Interviewer: Which surface of the target does the binder cover?

Designer: The target is a NifU N-terminal domain-containing protein of the NIF iron-sulfur cluster assembly system, from Nevskiaceae. The binder, a nanobody, lies across a patch of helices, strands and loops that mixes aromatic, aliphatic and basic side chains. Every structure and effect discussed here comes from comparing computed predictions, not from measurement.

Interviewer: The target sequence is: MSAPNAYGYPGPIWARFSAPTHVGDLDRPQGRLLLVEVGSPSAKSLLRLQLDLVDGGVAAARFKAYGCPTTIAVGEWLAAWLEHNTVARWPDLHAMQIREALEIPDDRAHCALMGEDAVRALHQQVAA

The starting nanobody, numbered sequentially rather than by an antibody scheme, is: EVQLVESGGGLVQAGGSLRLSCVASGITIDDSMLAWYRQPPGNERDWVATIYYEGPLYADSVKGRFTVSRDNAKNTLYLQMNSLEPEDTATYYCWDFLNAIWGQGTLVTVSS

Co-folded model of the target and the binder:
């Protein structure tokens, strides 16, 4: 049995990086499909989210990402969070919540901000 | 269309070496965050190694024995596997995080 990661990543980040369960595309969305992309390859952090929105709730969420282990972990955490939180709760999500849940260190705080930006952009699409 | 095609698997004696290849099309290896995973018979996929802009990361079980690298001219990701053990027996998959694409896999069998 190998030990936990030798690179010193916090456990919540490493678990999601090494074994994400929300990576990919939605298979057959039933409701309103929402898409968002935040970041850029030049910033070495890019996050794409897809949601199937049904009656104010998220039936399924998936993500694709480019970046570092923390970027992947944020995508995974956020996809799961969205599946358990209705649109009414989206304005309550802030980067500090993501940062605390994943134990994101200061030098990767931009990854948590990216997650907040993604939810904000998704919320703006719901009003449309 | 993004496609990943693994090759190089086979039967090898414990202590031996193999090099796996993952040829990409539809993406540029140079710009990608790519990984090797493996699925032992009857088990779930396990992460093996990832290569990205800050260099490679390895699972503890393979660190020091396996090396991931890429050849941008051939648009190919490699996994050099040395000091192979029977526990390394698995189907090895190439994975692209941004496109969420797996290859078809290549089987490595390590006999004692």
């Amino acid at each position: 049995m190998s030990a936990p990661n030798a690179y010193g990543y916090p456990g919540p980040i490493w678990a999601r990086f090494s074994a994400p369960t929300h990576v990919g595309d939605l298979d057959r969305p039933q409701g309103r499909l929402l898409l968002v992309e935040v970041g850029s390859p030049s910033a070495k952090s890019l996050l794409r989210l897809q949601l199937d929105l049904v009656d104010g709730g998220v039936a399924a969420a998936r993500f694709k990402a480019y970046g570092c282990p923390t970027t992947i972990a944020v995508g995974e955490w956020l996809a799961a969070w969205l599946e358990h939180n209705t649109v009414a709760r989206w304005p309550d999500l802030h980067a500090m919540q993501i940062r605390e849940a994943l134990e994101i260190p200061d030098d990767r705080a931009h990854c948590a901000l990216m997650g907040e930006d993604a939810v904000r952009a998704l919320h703006q699409q719901v009003a449309a | 269309e993004v496609q990943l095609v693994e090759s190089g698997g086979g039967l090898v004696q414990a202590g031996g070496s193999l090099r796996l290849s993952c040829v990409a099309s539809g993406i540029t290896i140079d710009d990608s965050m790519l990984a090797w995973y493996r699925q032992p018979p009857g088990n779930e996929r396990d992460w093996v190694a990832t290569i990205y802009y800050e260099g490679p990361l390895y699972a503890d079980s393979v660190k020091g024995r396996f090396t991931v690298s890429r050849d941008n001219a051939k648009n190919t990701l490699y996994l050099q596997m040395n000091s192979l053990e029977p526990e390394d027996t698995a189907t090895y998959y190439c994975w692209d995080f941004l496109n969420a694409i797996w290859g078809q896999g290549t089987l490595v069998t390590v006999s004692s």

Take Y to N at position 52 in CDR2, where the tyrosine rests against target C68 and P69. True or false: this variant is predicted to bind less tightly than the start.

Designer: True, it is predicted to bind less tightly. Asparagine hydrogen-bonds to the backbone of target G67, and binder F97 gains a backbone bond with target A65. These apparently do not repay the lost ring packing.

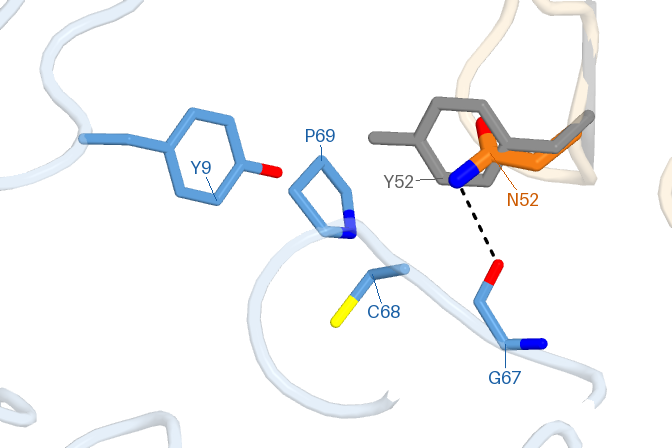
Y to N at position 52, with the old side chain gray, the new one orange, and target Y9, G67, C68 and P69 blue. Each close-up shows one of several predicted models, with close polar atoms joined by dashes; only those that persist from model to model count as bonds in the text.

Interviewer: Neighbouring binder Y53 lies against target K44 and G67. Claim: Y to Q at position 53 leaves predicted binding about equal. True or false?

Designer: False; the variant is predicted to bind worse. Glutamine keeps K44 but loses G67, and the backbone hydrogen bond between binder L98 and target A65 disappears. A flat ring probably covers the glycine better than a flexible chain.

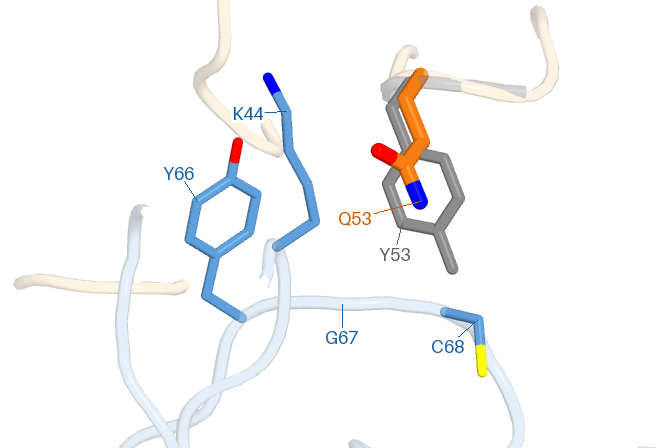
Y to Q at position 53, beside target K44, Y66, G67 and C68.

Interviewer: Binder L98, in CDR3, also packs against target A65 and Y66. With L to I at position 98, does the modelled binder become less sticky?

Designer: Yes, less sticky in the prediction. Isoleucine retains Y66 but loses both the packing and the backbone bond with A65. Branching close to the backbone may hinder its approach to that target strand.

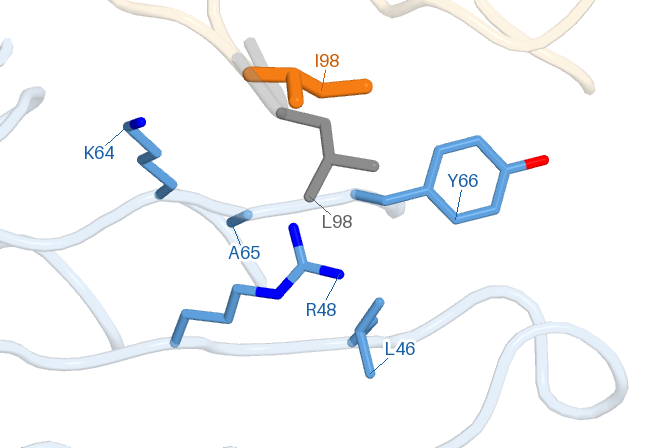
L to I at position 98, with target L46, R48, K64, A65 and Y66.

Interviewer: If we make Y to P at position 52, replacing the ring on target C68 and P69, do we lose predicted affinity?

Designer: Yes, predicted affinity falls sharply. Proline only grazes target G67. It probably cannot span the surface the tyrosine covers, and it may also distort the loop.

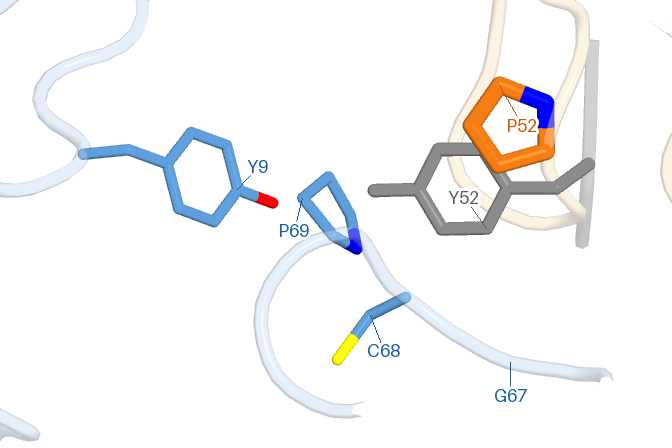
Y to P at position 52, near target Y9, G67, C68 and P69.

Interviewer: What is the expected effect of Y to K at position 53, where the ring meets target K44 and G67?

Designer: It is expected to diminish binding greatly. Lysine scarcely reaches K44, binder M33 loses target I72, and binder L98 loses its backbone bond. Besides removing the ring, the mutation puts positive charge near a target lysine, which may add repulsion.

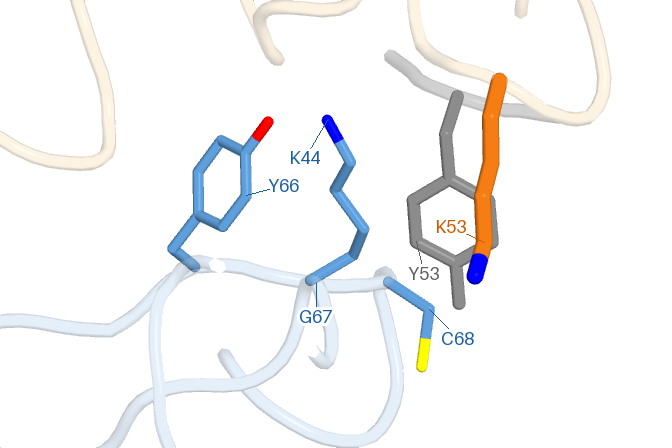
Y to K at position 53, beside target K44, Y66, G67 and C68.

Interviewer: Y to F at position 52 removes the hydroxyl from the ring against target C68 and P69. True or false: predicted binding is weaker.

Designer: False; predicted binding is roughly equal, so the start remains the best design so far. Phenylalanine keeps the same partners. Taken with asparagine and proline, this suggests that the ring matters and the hydroxyl is dispensable.

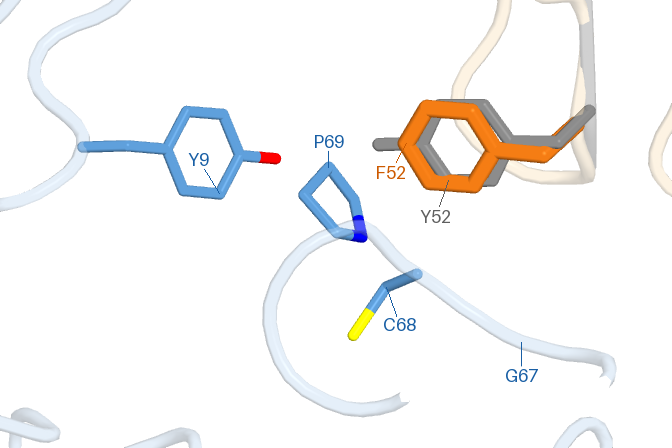
Y to F at position 52, near target Y9, G67, C68 and P69.

Interviewer: Binder F97, in CDR3, touches target I72. Claim: with F to W at position 97, modelled binding stays about equal. True or false?

Designer: True, about equal in the model, and the mutation is not kept. Tryptophan reaches target P20, V23 and F63 as well as I72. However, binder M33 loses target C68 and binder L98 loses its backbone bond, so gains and losses may cancel.

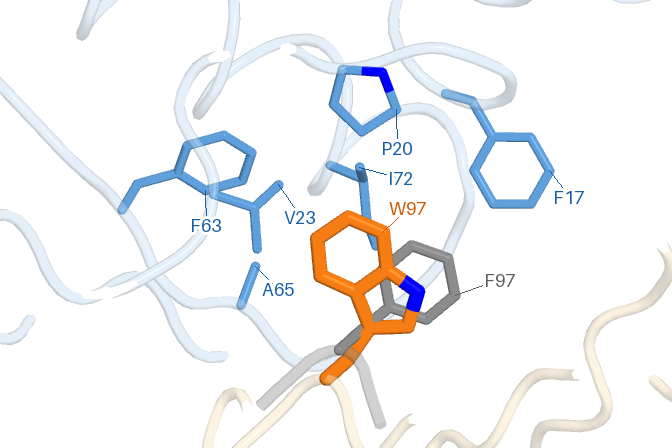
F to W at position 97, among target P20, V23, F63 and I72.

Interviewer: With F to I at position 97, replacing that same ring on target I72, does the modelled binder become less sticky?

Designer: No, it is predicted to become stickier, and this is now the best design so far. Isoleucine contacts target V23 and I72 with no losses elsewhere. A compact hydrophobic side chain seems to fit here without displacing its neighbours.

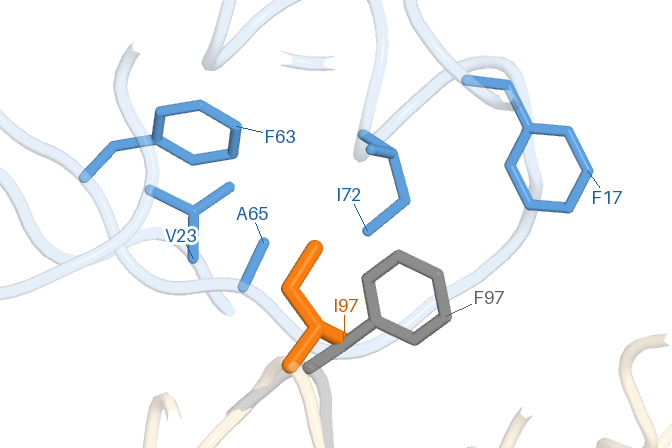
F to I at position 97, among target F17, V23, F63 and I72.

Interviewer: With I97 carried forward, binder L57 in CDR2 nestles among target Y7, W14, F17 and P69. If we make L to Y at position 57, do we lose predicted affinity?

Designer: Yes, computed affinity drops steeply. The variant has no reliably predicted placement, so its contacts are unknown. My inference is that tyrosine is too large or too polar for this hydrophobic cluster.

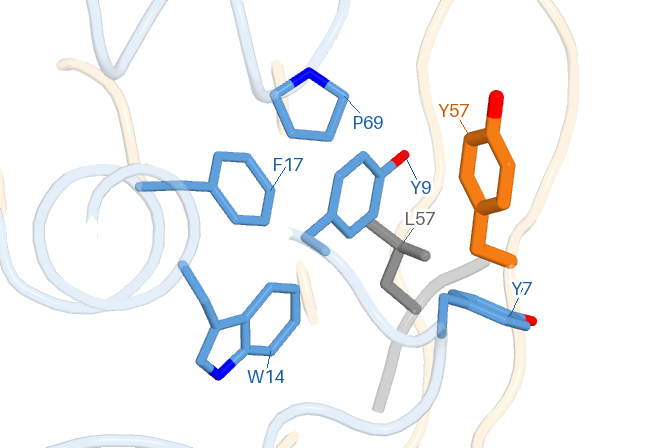
L to Y at position 57, with target Y7, Y9, W14, F17 and P69.

Interviewer: And the expected effect of L to T at position 57, within that same largely aromatic cluster?

Designer: It is expected to diminish binding greatly. Again, no dependable binding arrangement emerges. Threonine is shorter and more polar than leucine, so both substitutions suggest a need for a nonpolar side chain of about leucine's size.

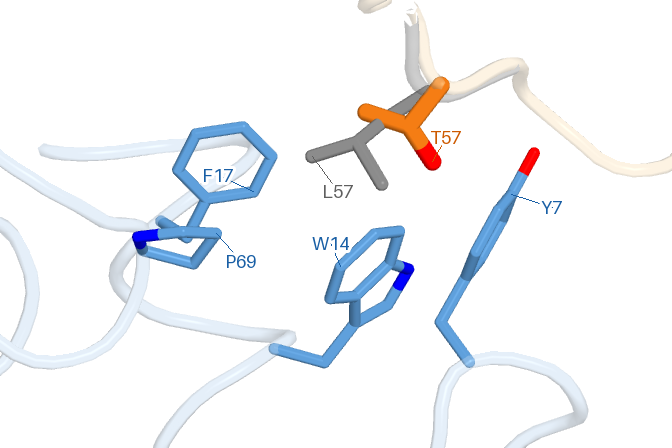
L to T at position 57, laid onto the earlier design's pose, with target Y7, W14, F17 and P69.

Interviewer: Binder A100, in CDR3, sits against target G24 and K64. True or false: A to W at position 100 gives weaker predicted binding than the best design so far.

Designer: True, predicted binding is far weaker. Tryptophan touches target V23 and G24 but loses K64. Across the interface, binder Y52 and Y53 gain contacts while binder L57 loses target W14. That pattern suggests the bulk shifts how the whole nanobody sits.

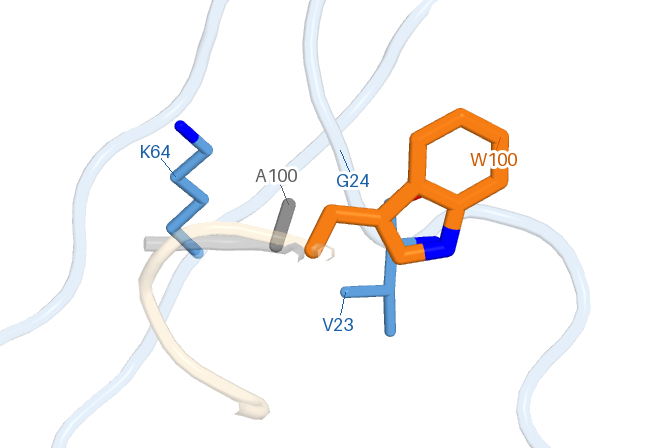
A to W at position 100, beside target V23, G24 and K64.

Interviewer: Binder S32, in CDR1, just brushes target Y66. Claim: S to H at position 32 leaves predicted binding about equal. True or false?

Designer: True, about equal as predicted, so serine stays. Histidine makes no persistent target contact, and binder L98 loses its packing against target A65 and Y66. The contacts do not explain why that loss is tolerated.

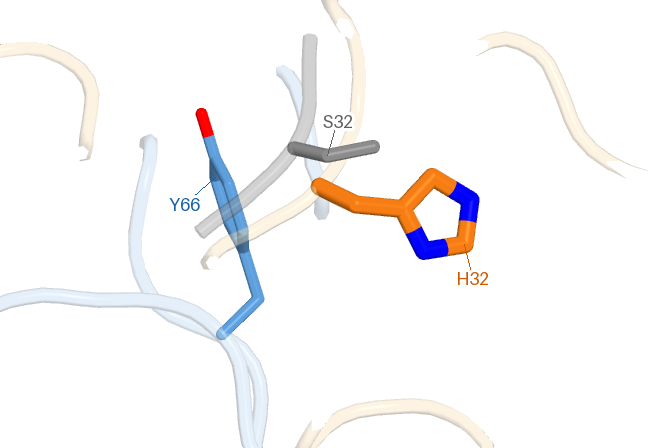
S to H at position 32, near target Y66.

Interviewer: With S to A at position 32, at that same glancing contact with target Y66, does the modelled binder become less sticky?

Designer: No, it is computed to be stickier, and A32 joins I97 in the best design so far. Alanine still only brushes Y66, so contacts offer no explanation. An effect on the shape of CDR1 is possible, but speculative.

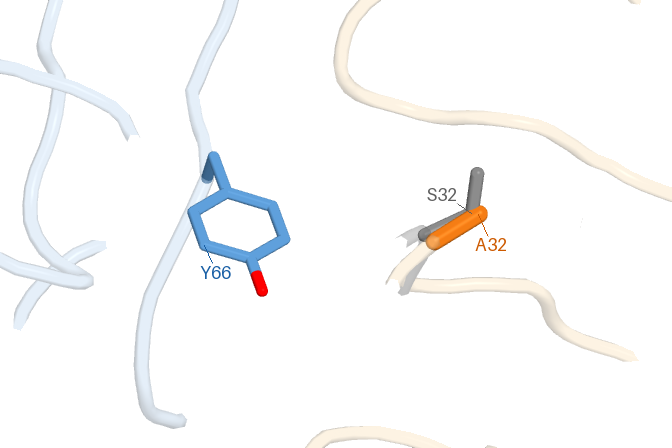
S to A at position 32, near target Y66.

Interviewer: Binder E54, in CDR2, forms a salt bridge with target R108 in the starting design but now hardly touches it. If we make E to D at position 54, do we lose predicted affinity?

Designer: Yes, predicted affinity falls a long way. Aspartate has no stable target contact, and binder A100 loses target K64. The shorter side chain may hold its charge too far from R108, though such a faint contact does not fully explain so large a loss.

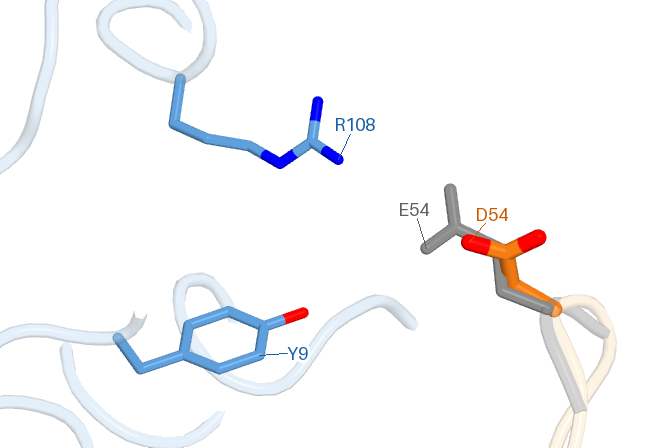
E to D at position 54, with target Y9 and R108.

Interviewer: With A32 present, binder L57 still contacts target Y7, W14, F17 and P69. What is the expected effect of L to Y at position 57 here?

Designer: It is expected to diminish binding severely, again without a trustworthy placement. The mutation in CDR1 apparently does nothing to help this cluster accommodate tyrosine.

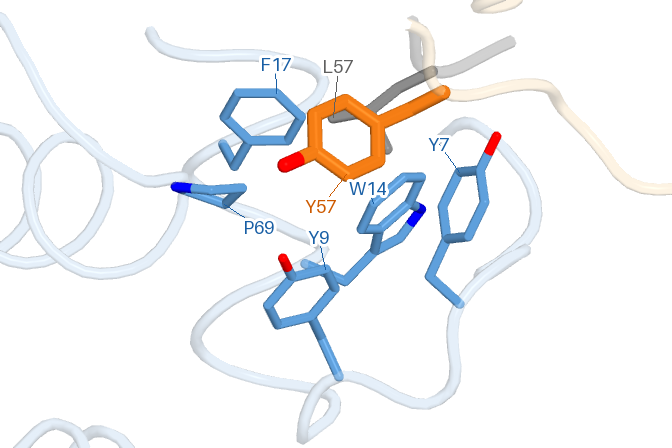
L to Y at position 57, among target Y7, Y9, W14, F17 and P69.

Interviewer: Y to R at position 53 replaces the ring on target K44 and G67. True or false: the variant is predicted to bind less tightly.

Designer: True, far less tightly by prediction, and its position is too uncertain to assign contacts. Arginine and lysine both cost more than neutral glutamine, which is consistent with a penalty for positive charge on top of losing the ring.

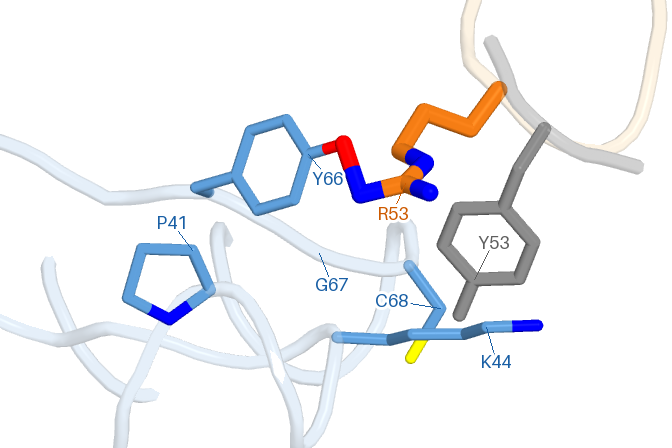
Y to R at position 53, beside target P41, K44, Y66, G67 and C68.

Interviewer: Binder Y52 still rests on target C68 and P69. Claim: with A32 and I97 in place, Y to N at position 52 leaves predicted binding about equal. True or false?

Designer: False; the variant is predicted to bind far worse, and no convincing complex emerges. As in the starting design, a small polar side chain seems unable to stand in for the ring.

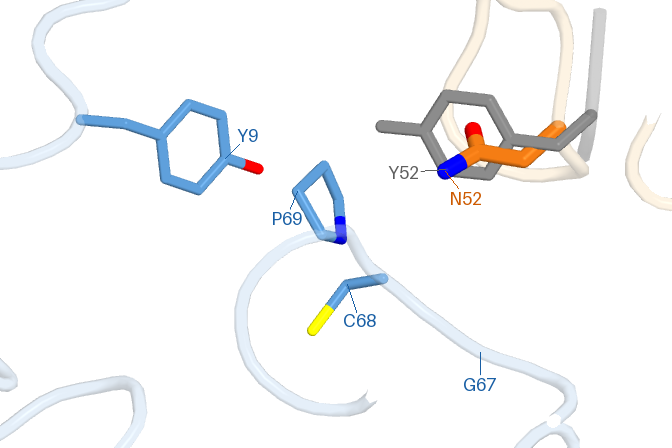
Y to N at position 52, near target Y9, G67, C68 and P69.

Interviewer: Which design comes out best overall?

Designer: The one combining S to A at position 32 with F to I at position 97. It is predicted to bind better than the start, with a confidently modelled interface. Its sequence is: EVQLVESGGGLVQAGGSLRLSCVASGITIDDAMLAWYRQPPGNERDWVATIYYEGPLYADSVKGRFTVSRDNAKNTLYLQMNSLEPEDTATYYCWDILNAIWGQGTLVTVSS

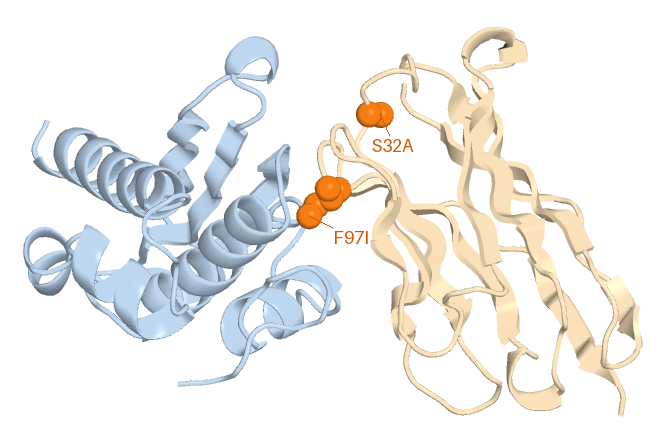
The whole final complex, with the target pale blue, the binder pale orange, and the changed side chains A32 and I97 as orange spheres.

Interviewer: What does this target want from a binder?

Designer: The predictions favor closely fitted hydrophobic packing, especially from CDR2. That means an aromatic ring at binder position 52 against target C68 and P69, tyrosine at 53 against target K44 and G67, and leucine at 57 among target Y7, W14, F17 and P69. At binder position 54, near target R108, they prefer glutamate to aspartate.

In CDR3, they favor isoleucine at 97 against target V23 and I72, leucine at 98 with its backbone paired to target A65, and small alanine at 100. Alanine is also preferred at binder position 32, for unclear reasons. Binder M33, W47, T50 and W95 supply further packing, but no variant tests them.

The predictions argue against removing the rings at binder positions 52 and 53, placing positive charge at 53, putting larger or more polar residues at 57, branching near the backbone at 98, and adding bulk at 100. Extra contacts alone are a poor guide, because a side chain that reaches more of the target can cost contacts elsewhere.